# Supplementary Note: Sequential mutants of an 80-residue minibinder against a quorum-sensing-regulated virulence factor

The target was a quorum-sensing-regulated virulence factor from a viral metagenome; the sequence shown may be one domain of it.

Target sequence: MKIDYSKIPEHCQKGMKHYIEHGIIPGDFLQAIICNNLVESFARADDTNILYLFDYASFLCNEIPTSAWGSKEKMLEWANGFHPQKPDLPELSEDDYRNGGR

Starting binder sequence: SNEAEVRRLRREILELAEELDRLMERSGGYEMQEILVIAAEALYPVRRAESGESIAERLREAREFLKRRIEEMKEAIRAS

Modelled complex:
């Protein structure tokens, strides 16, 4: 399944893509978004991102598996899933990864 | 200045977000969709504005929306 990253501000698209597709923990603002932290989302947002919080919420809800966002625990487990010897979770368990999963 | 006003508005918005966060915890229902939807709705009308509006104008609208959502949440909690 192809994820449309163009729905969020351009300067954060790579960070979000690296997190979703490679498990690379992003900077503080994207962590706040991924972890469902309202206060940190407002505090960390730059002048562009603060106006696009709807777009981030829509992106997560419509494009991204719910196992990849919603709490810090989910974020850490998602990122950890890219290291096959650590968790009980399969390395590529989502349809999105199976389609592009190399 | 406009920069000083933006800083003031962002501080006020952060305080409103903190209050909303406390109200969401009291209601016993914290879901990513609900929190981000409320924040997104605060800024949705500003995002649709295409040009001519300053950041300060957009932030003033978001502040008023958050105030309204906080009052609605307080009313919902009282009614429950």
């Amino acid at each position: 399944m192809k994820i449309d990253y163009s729905k969020i501000p351009e300067h954060c698209q790579k960070g979000m893509k690296h997190y979703i597709e490679h498990g690379i923990i992003p900077g503080d603002f994207l962590q706040a978004i991924i972890c469902n932290n309202l206060v940190e989302s407002f505090a960390r947002a730059d002048d562009t991102n603060i106006l696009y919080l709807f777009d981030y919420a829509s992106f997560l809800c419509n494009e991204i598996p719910t196992s990849a966002w919603g709490s810090k625990e989910k974020m850490l487990e998602w990122a950890n899933g890219f290291h096959p010897q650590k968790p009980d979770l399969p390395e590529l368990s989502e349809d999105d990864y199976r389609n592009g999963g190399r | 200045s406009n920069e000083a006003e933006v800083r003031r508005l962002r501080r006020e918005i952060l305080e409103l977000a903190e209050e909303l966060d406390r109200l969401m915890e009291r209601s016993g229902g914290y879901e990513m969709q609900e929190i981000l939807v409320i924040a997104a709705e605060a800024l949705y009308p500003v995002r649709r504005a295409e040009s001519g509006e300053s950041i300060a104008e957009r932030l003033r609208e978001a502040r008023e929306f958050l105030k309204r959502r906080i009052e609605e949440m307080k009313e919902a909690i009282r009614a429950s």

Every verdict on binding below comes from a computed prediction about the interface, and the structures are models too; nothing was measured.

Mutant 1. L43I, in helix 2 of the binder, ranked level with the starting design in the predictions, so the starting design stayed the incumbent. Neither the original leucine nor the isoleucine could be assigned target contacts, because neither complex was modelled in a dependable pose. The two side chains are isomers, equal in size and equally greasy, which may be why the swap made so little difference.

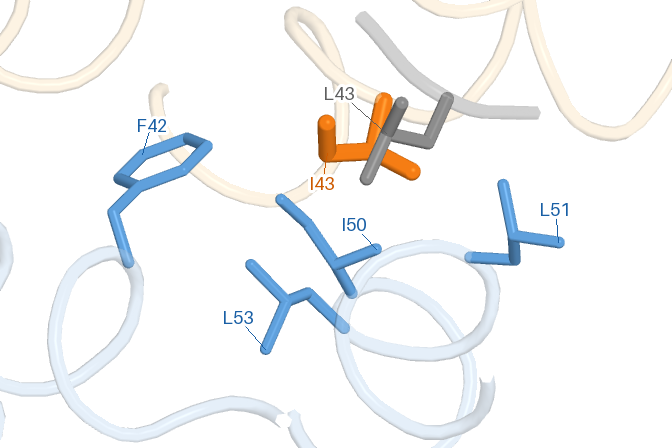
Binder mutation L43I, with the old side chain in gray, the new one in orange and target residues F42, I50, L51 and L53 in blue. Here and below, any dashes link polar atoms that lie close in one sampled model; a bond that most other predictions lack is treated as absent in the text.

Mutant 2. E18M + D21V + L43Y was predicted to rank lower than the incumbent, and was set aside. The first two mutations replaced acidic residues of helix 1 with greasy ones, and the third put a larger aromatic ring in helix 2. No reliable contacts were available before or after, so the drop could not be traced to the interface or to any one of the three.

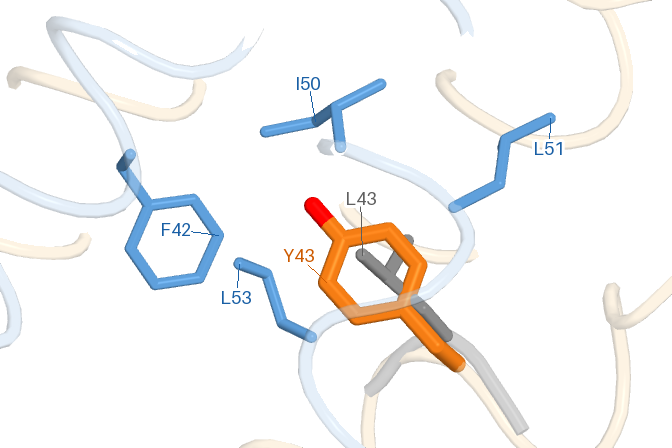
Binder mutation L43Y beside target residues F42, I50, L51 and L53.

Mutant 3. M32P, toward the start of helix 2, ranked higher than the incumbent in the predictions and became the new incumbent. With methionine at this position the complex had no trustworthy pose. With proline it had one, in which the backbone of P32 formed a hydrogen bond with the target's N36 and its ring rested against the same residue. Proline is rigid, and that stiffness may have helped to settle this end of the helix, although the contacts alone do not prove it.

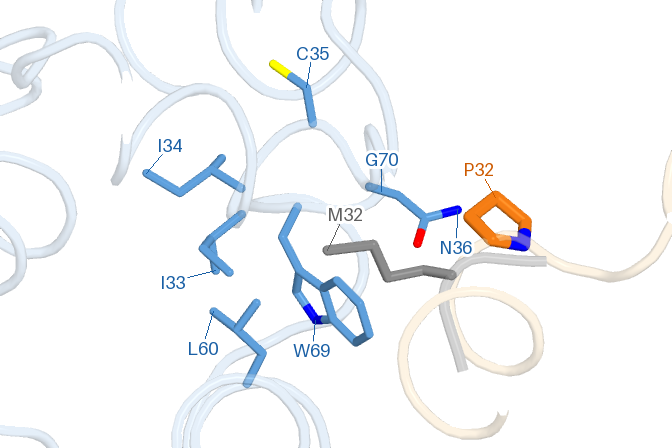
Binder mutation M32P beside target residues I33, I34, C35, N36, L60, W69 and G70.

Mutant 4. L36D, also in helix 2, ranked lower by prediction, and the incumbent was kept. The binder's L36 had lain against the target's A57, while its backbone formed a hydrogen bond with the target's N36. With aspartate, the model lost its dependable pose and neither contact could be confirmed. A likely reason is that a charged side chain was a poor replacement for a greasy one beside an alanine methyl group.

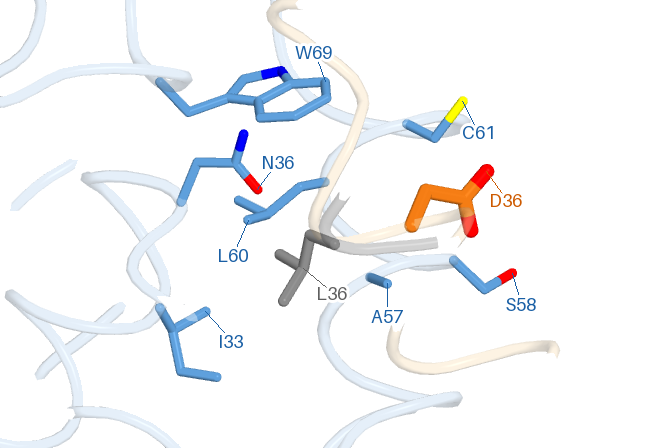
Binder mutation L36D beside target residues I33, N36, A57, S58, L60, C61 and W69.

Mutant 5. E18Q + A39I was expected to bind less well than the incumbent, ranking lower, and was not carried forward. In the incumbent, E18 on helix 1 touched the target's V39, and A39 on helix 2 touched its L38. Neither contact could be placed once both residues had changed. Glutamine removed a charge and isoleucine added bulk, but the pair was tested together, so the loss belongs to neither alone.

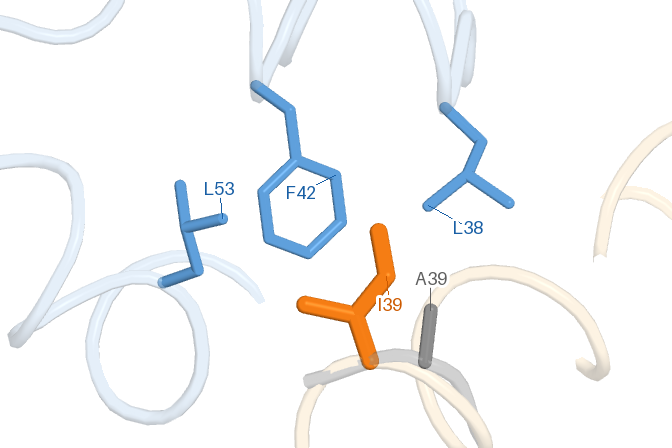
Binder mutation A39I beside target residues L38, F42 and L53.

Mutant 6. R10S, in helix 1, ranked far lower in the predictions, leaving the incumbent in place. R10 had been the busiest residue on its helix. Its side chain hydrogen-bonded to the backbone of the target's F42 and A45, formed a salt bridge with D47 and lay along I50. None of this could be found with serine, and the pose itself became unreliable. Serine is short and uncharged, so it probably could not stand in for the arginine's reach or its pairing with an acidic residue.

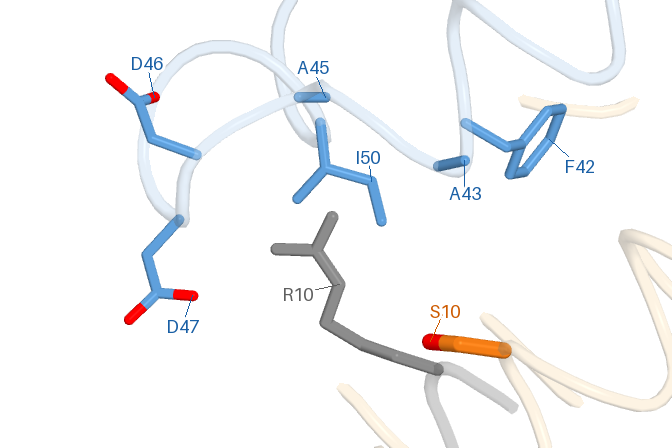
Binder mutation R10S beside target residues F42, A43, A45, D46, D47 and I50.

Mutant 7. I13V, one turn further along helix 1, was predicted to rank lower, and the incumbent remained. I13 had sat against the aromatic ring of the target's F42. Valine is just as greasy but one carbon smaller, and with it no dependable contact was modelled. The missing carbon may have left F42 less well covered.

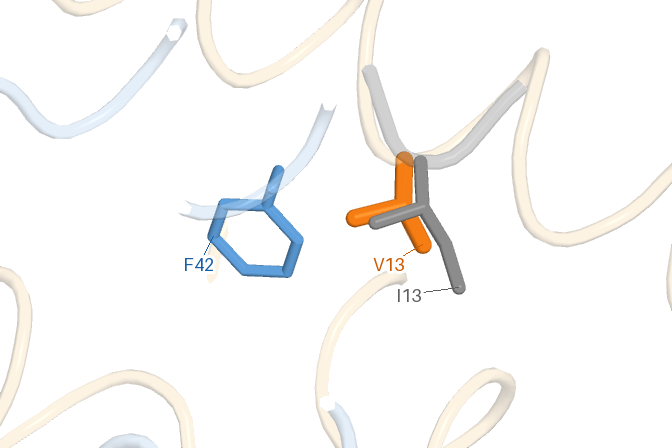
Binder mutation I13V beside target residue F42.

Mutant 8. L14Y, the next residue in helix 1, also ranked lower by prediction and was dropped. The binder's L14 had touched V39, F42 and A43 of the target, a greasy patch that includes small side chains. The tyrosine complex had no pose firm enough to show where the new ring went. Tyrosine is bulkier than leucine and carries a polar hydroxyl, and either feature could have suited this patch poorly.

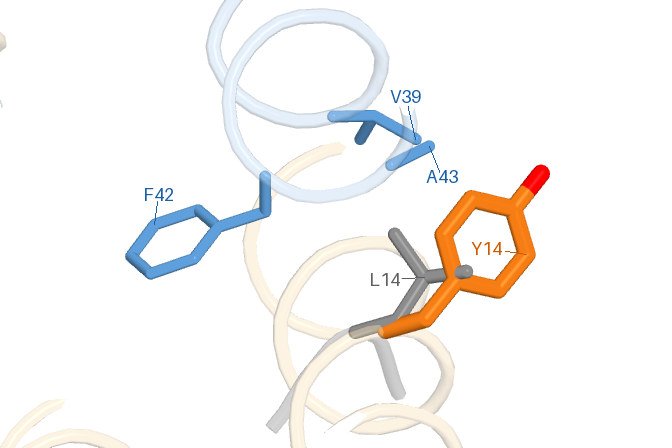
Binder mutation L14Y beside target residues V39, F42 and A43.

Mutant 9. E18L + I55N took a lower predicted rank than the incumbent, which was retained. E18 had touched the target's V39 from helix 1, and I55 had touched its D47 from helix 3. Both contacts disappeared along with the reliable pose. Leucine might have been expected to suit V39, so the contacts do not explain the result, and the shares of the two mutations cannot be separated.

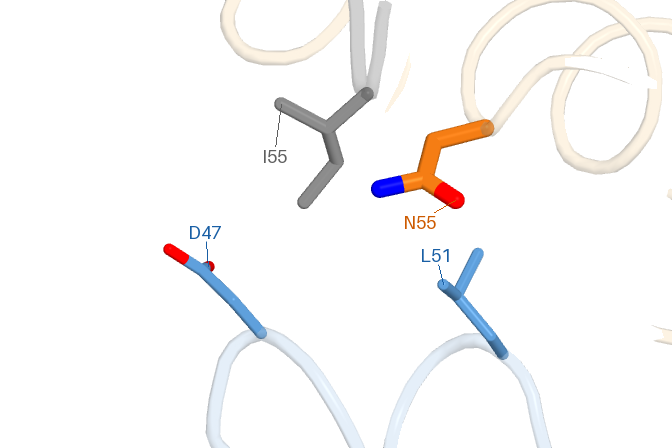
Binder mutation I55N beside target residues D47 and L51.

Mutant 10. R10K + I13T + R47L ranked far lower in the predictions, and the incumbent stood. Before the change, R10 made its hydrogen bonds to the backbone of the target's F42 and A45 and its salt bridge with D47, I13 covered F42, and the loop residue R47 lay against Y52 and D55 while forming a salt bridge with D55. None of these could be confirmed afterwards. Leucine cannot pair with an acid, which may have contributed, but three contact residues changed at once and none can be singled out.

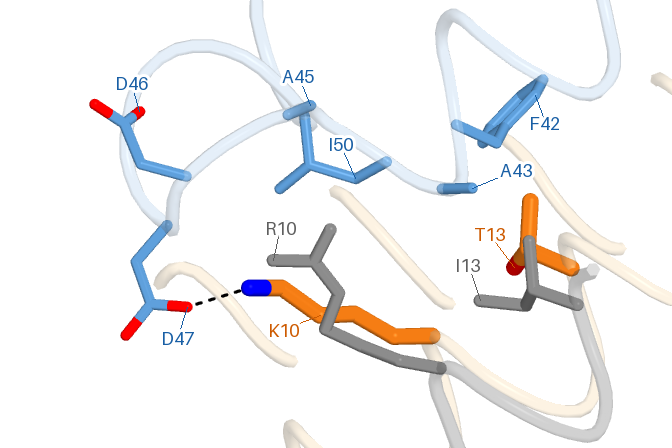
Binder mutations R10K and I13T beside target residues F42, A43, A45, D46, D47 and I50.

Mutant 11. A40G + L43M, both in helix 2, ranked higher by prediction, and the pair was carried forward as the new incumbent. The two contact changes ran in opposite directions. G40 kept only a light touch on the target's L53 and F54, where A40 had made fuller contact. M43 held on to F42 and L53, as L43 had, and added I50. Methionine's long, flexible side chain may account for the extra reach, but how much each mutation contributed is unknown.

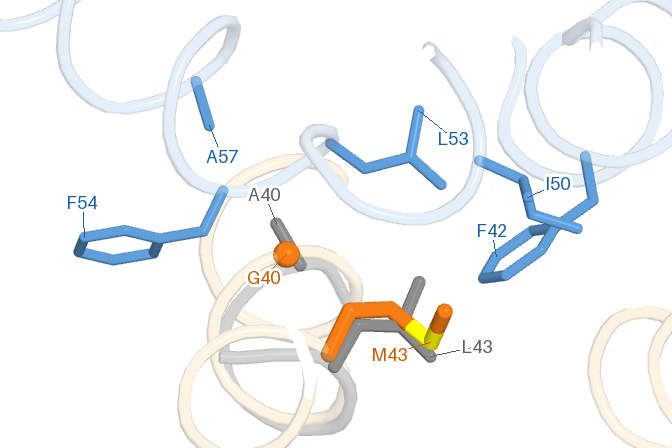
Binder mutations L43M and A40G beside target residues F42, I50, L53, F54 and A57.

Mutant 12. D21I + V46M was predicted to rank far lower than the incumbent, and neither mutation was kept. D21, in helix 1, had contacted the target's V39, while V46, in the loop after helix 2, had only grazed L51. No dependable pose survived the change. A greasy isoleucine near a valine looks reasonable on paper, so the contacts offer no clear reason for so large a fall.

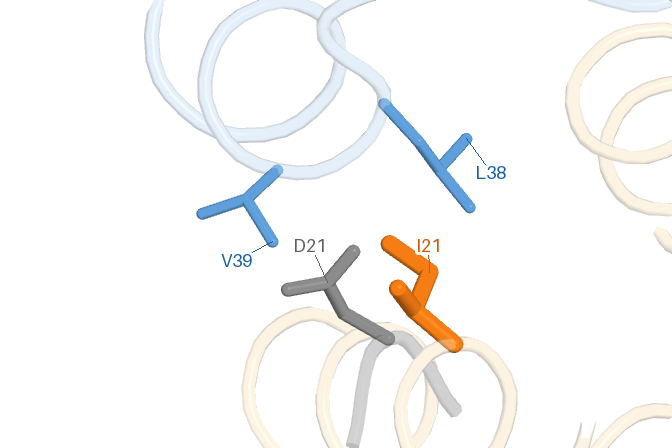
Binder mutation D21I beside target residues L38 and V39.

Mutant 13. M43H + R58K ranked far lower in the predictions, and the incumbent was unchanged. M43 had been in contact with F42, I50 and L53 of the target, and R58, in helix 3, had lain against L51. Neither contact could be located afterwards. Histidine is more polar than methionine and so a doubtful partner for three greasy residues, though the lysine change may have shared in the loss.

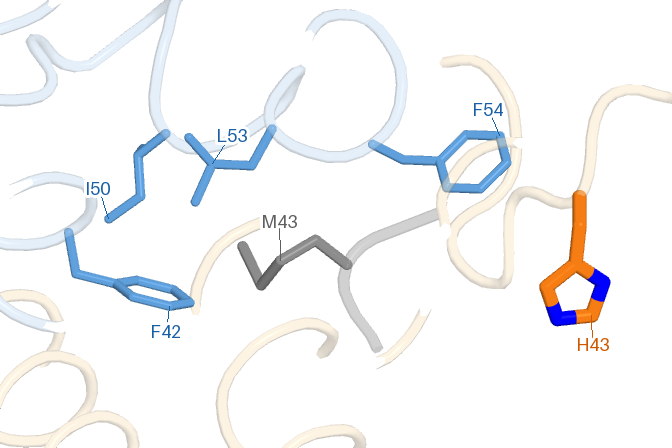
Binder mutation M43H, laid onto the earlier design's pose, beside target residues F42, I50, L53 and F54.

Mutant 14. A17I + I35V ranked lower by prediction and was not adopted, even though its complex was modelled in a clear pose. I17, in helix 1, kept the target's F42 and gained L38. V35, in helix 2, kept L38. Elsewhere, the binder's L14 gained V39, while L20 lost L38 and L66 lost F42. With gains and losses so nearly balanced, the contacts do not account for the lower rank.

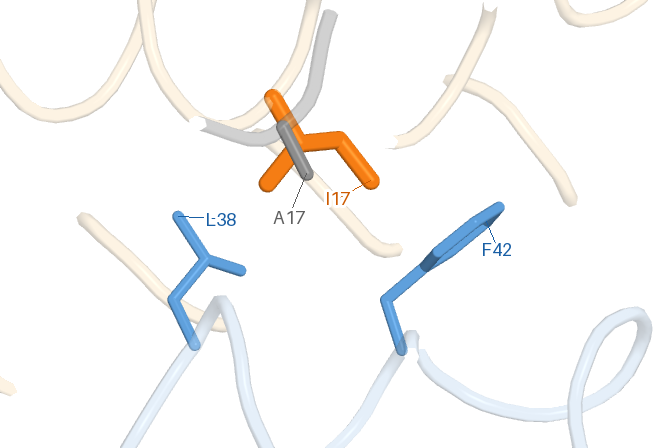
Binder mutation A17I beside target residues L38 and F42.

Mutant 15. E18D + I35L was also placed lower than the incumbent by the predictions, and the incumbent was kept. D18 made only a faint contact with the target's V39, which E18 had touched more fully, and L35 was similarly light on N36 and L38. L14 gained V39, but L20 lost L38, M43 lost F42 and R47 lost its packing against D55. Aspartate is one carbon shorter than glutamate, which fits the weaker contact at V39. The wider losses cannot be assigned to either mutation.

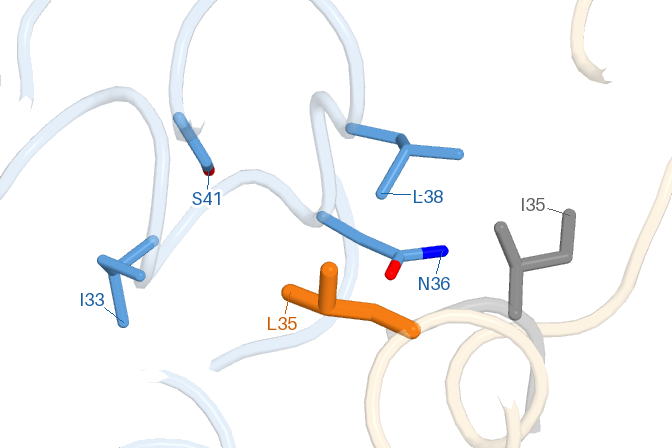
Binder mutation I35L beside target residues I33, N36, L38 and S41.

Mutant 16. M43L + E53A + I55E ranked far lower in the predictions and was discarded. M43 had covered the target's F42, I50 and L53, I55 had touched D47 and L51, and the loop residue E53 had no steady contact to lose. With all three changed, the pose was no longer dependable. Glutamate at position 55 would have brought a negative charge toward the acidic D47, a plausible source of repulsion, but the other two mutations cannot be excluded.

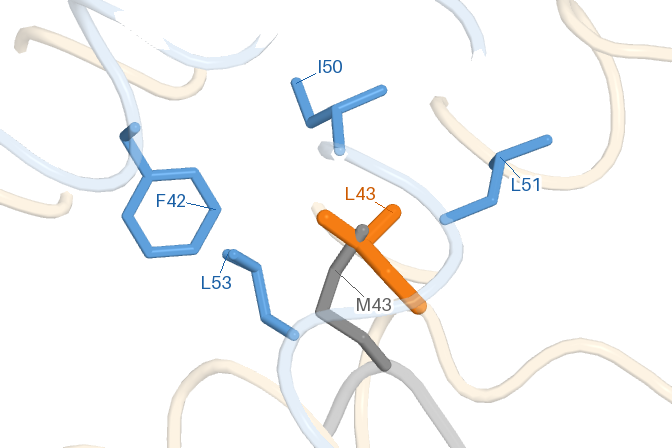
Binder mutation M43L beside target residues F42, I50, L51 and L53.

Mutant 17. L14F + D21N + R47Q was predicted to rank far lower, so the incumbent held its place. The binder's L14 had touched the target's A43, D21 had touched V39, and R47 had contacted Y52 and D55 and formed a salt bridge with D55. None of these could be recovered in the mutant. Glutamine is neutral and could not have kept that salt bridge, but the bulkier phenylalanine and the loss of charge at position 21 remain equally possible causes.

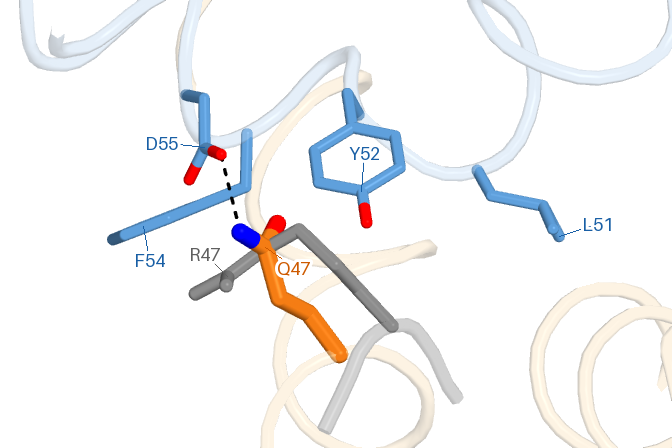
Binder mutation R47Q beside target residues L51, Y52, F54 and D55.

Mutant 18. Q33I + V37K + E41R, all in helix 2, ranked far higher by prediction and replaced the incumbent. Q33 had touched only the target's W69, whereas I33 reached N36, A57, C61 and W69. V37 had been light on A57 and C61, whereas K37 lay firmly against F54 and A57. R41 kept the contact with F54 that E41 had made. Elsewhere, L36 gained L38 and Y44 gained Y52, while L20 lost L38 and the backbone hydrogen bonds from P32 and L36 to N36 disappeared. The greasy isoleucine probably suited its mostly nonpolar surroundings better than glutamine, but the three mutations were never tested apart.

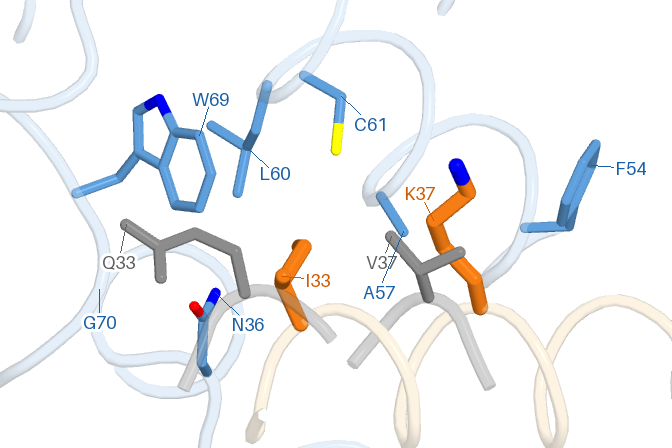
Binder mutations Q33I and V37K beside target residues N36, F54, A57, L60, C61, W69 and G70.

Mutant 18 was the best design overall, ranking far higher than the starting design in the predictions and modelled with a confident interface. It carried M32P, A40G, L43M, Q33I, V37K and E41R.

Best binder sequence: SNEAEVRRLRREILELAEELDRLMERSGGYEPIEILKIAGRAMYPVRRAESGESIAERLREAREFLKRRIEEMKEAIRAS

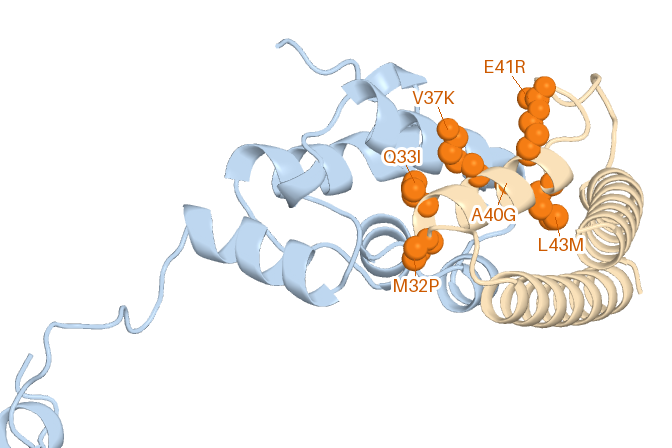
The whole complex of the best design, with the target in pale blue, the binder in pale orange and the side chains that differ from the start shown as orange spheres.

What the target wants from a binder, as far as these predictions show, is a largely greasy surface from two helices with well-placed charge at its edge. On helix 1, they favor arginine at position 10, facing D47 and the backbone of F42 and A45, and they favor isoleucine at 13 and leucine at 14 against F42 and its neighbors. Serine at 10, valine at 13 and tyrosine at 14 each lowered the predicted rank on their own. E18 and D21, near V39, also appear worth keeping, but their replacements were always tested in company.

On helix 2, the predictions favor proline at 32, although its hydrogen bond to N36 was absent from the best model, and a greasy residue rather than aspartate at 36. Isoleucine at 33, lysine at 37 and arginine at 41 are favored as a set, covering the surface from W69 to F54. Methionine at 43 is favored more tentatively, since it arrived together with glycine at 40. The predictions advise against trimming or enlarging the side chains that meet F42, and against giving up the arginine that faces D47. They also urge caution about placing an acid at position 55, near that same aspartate.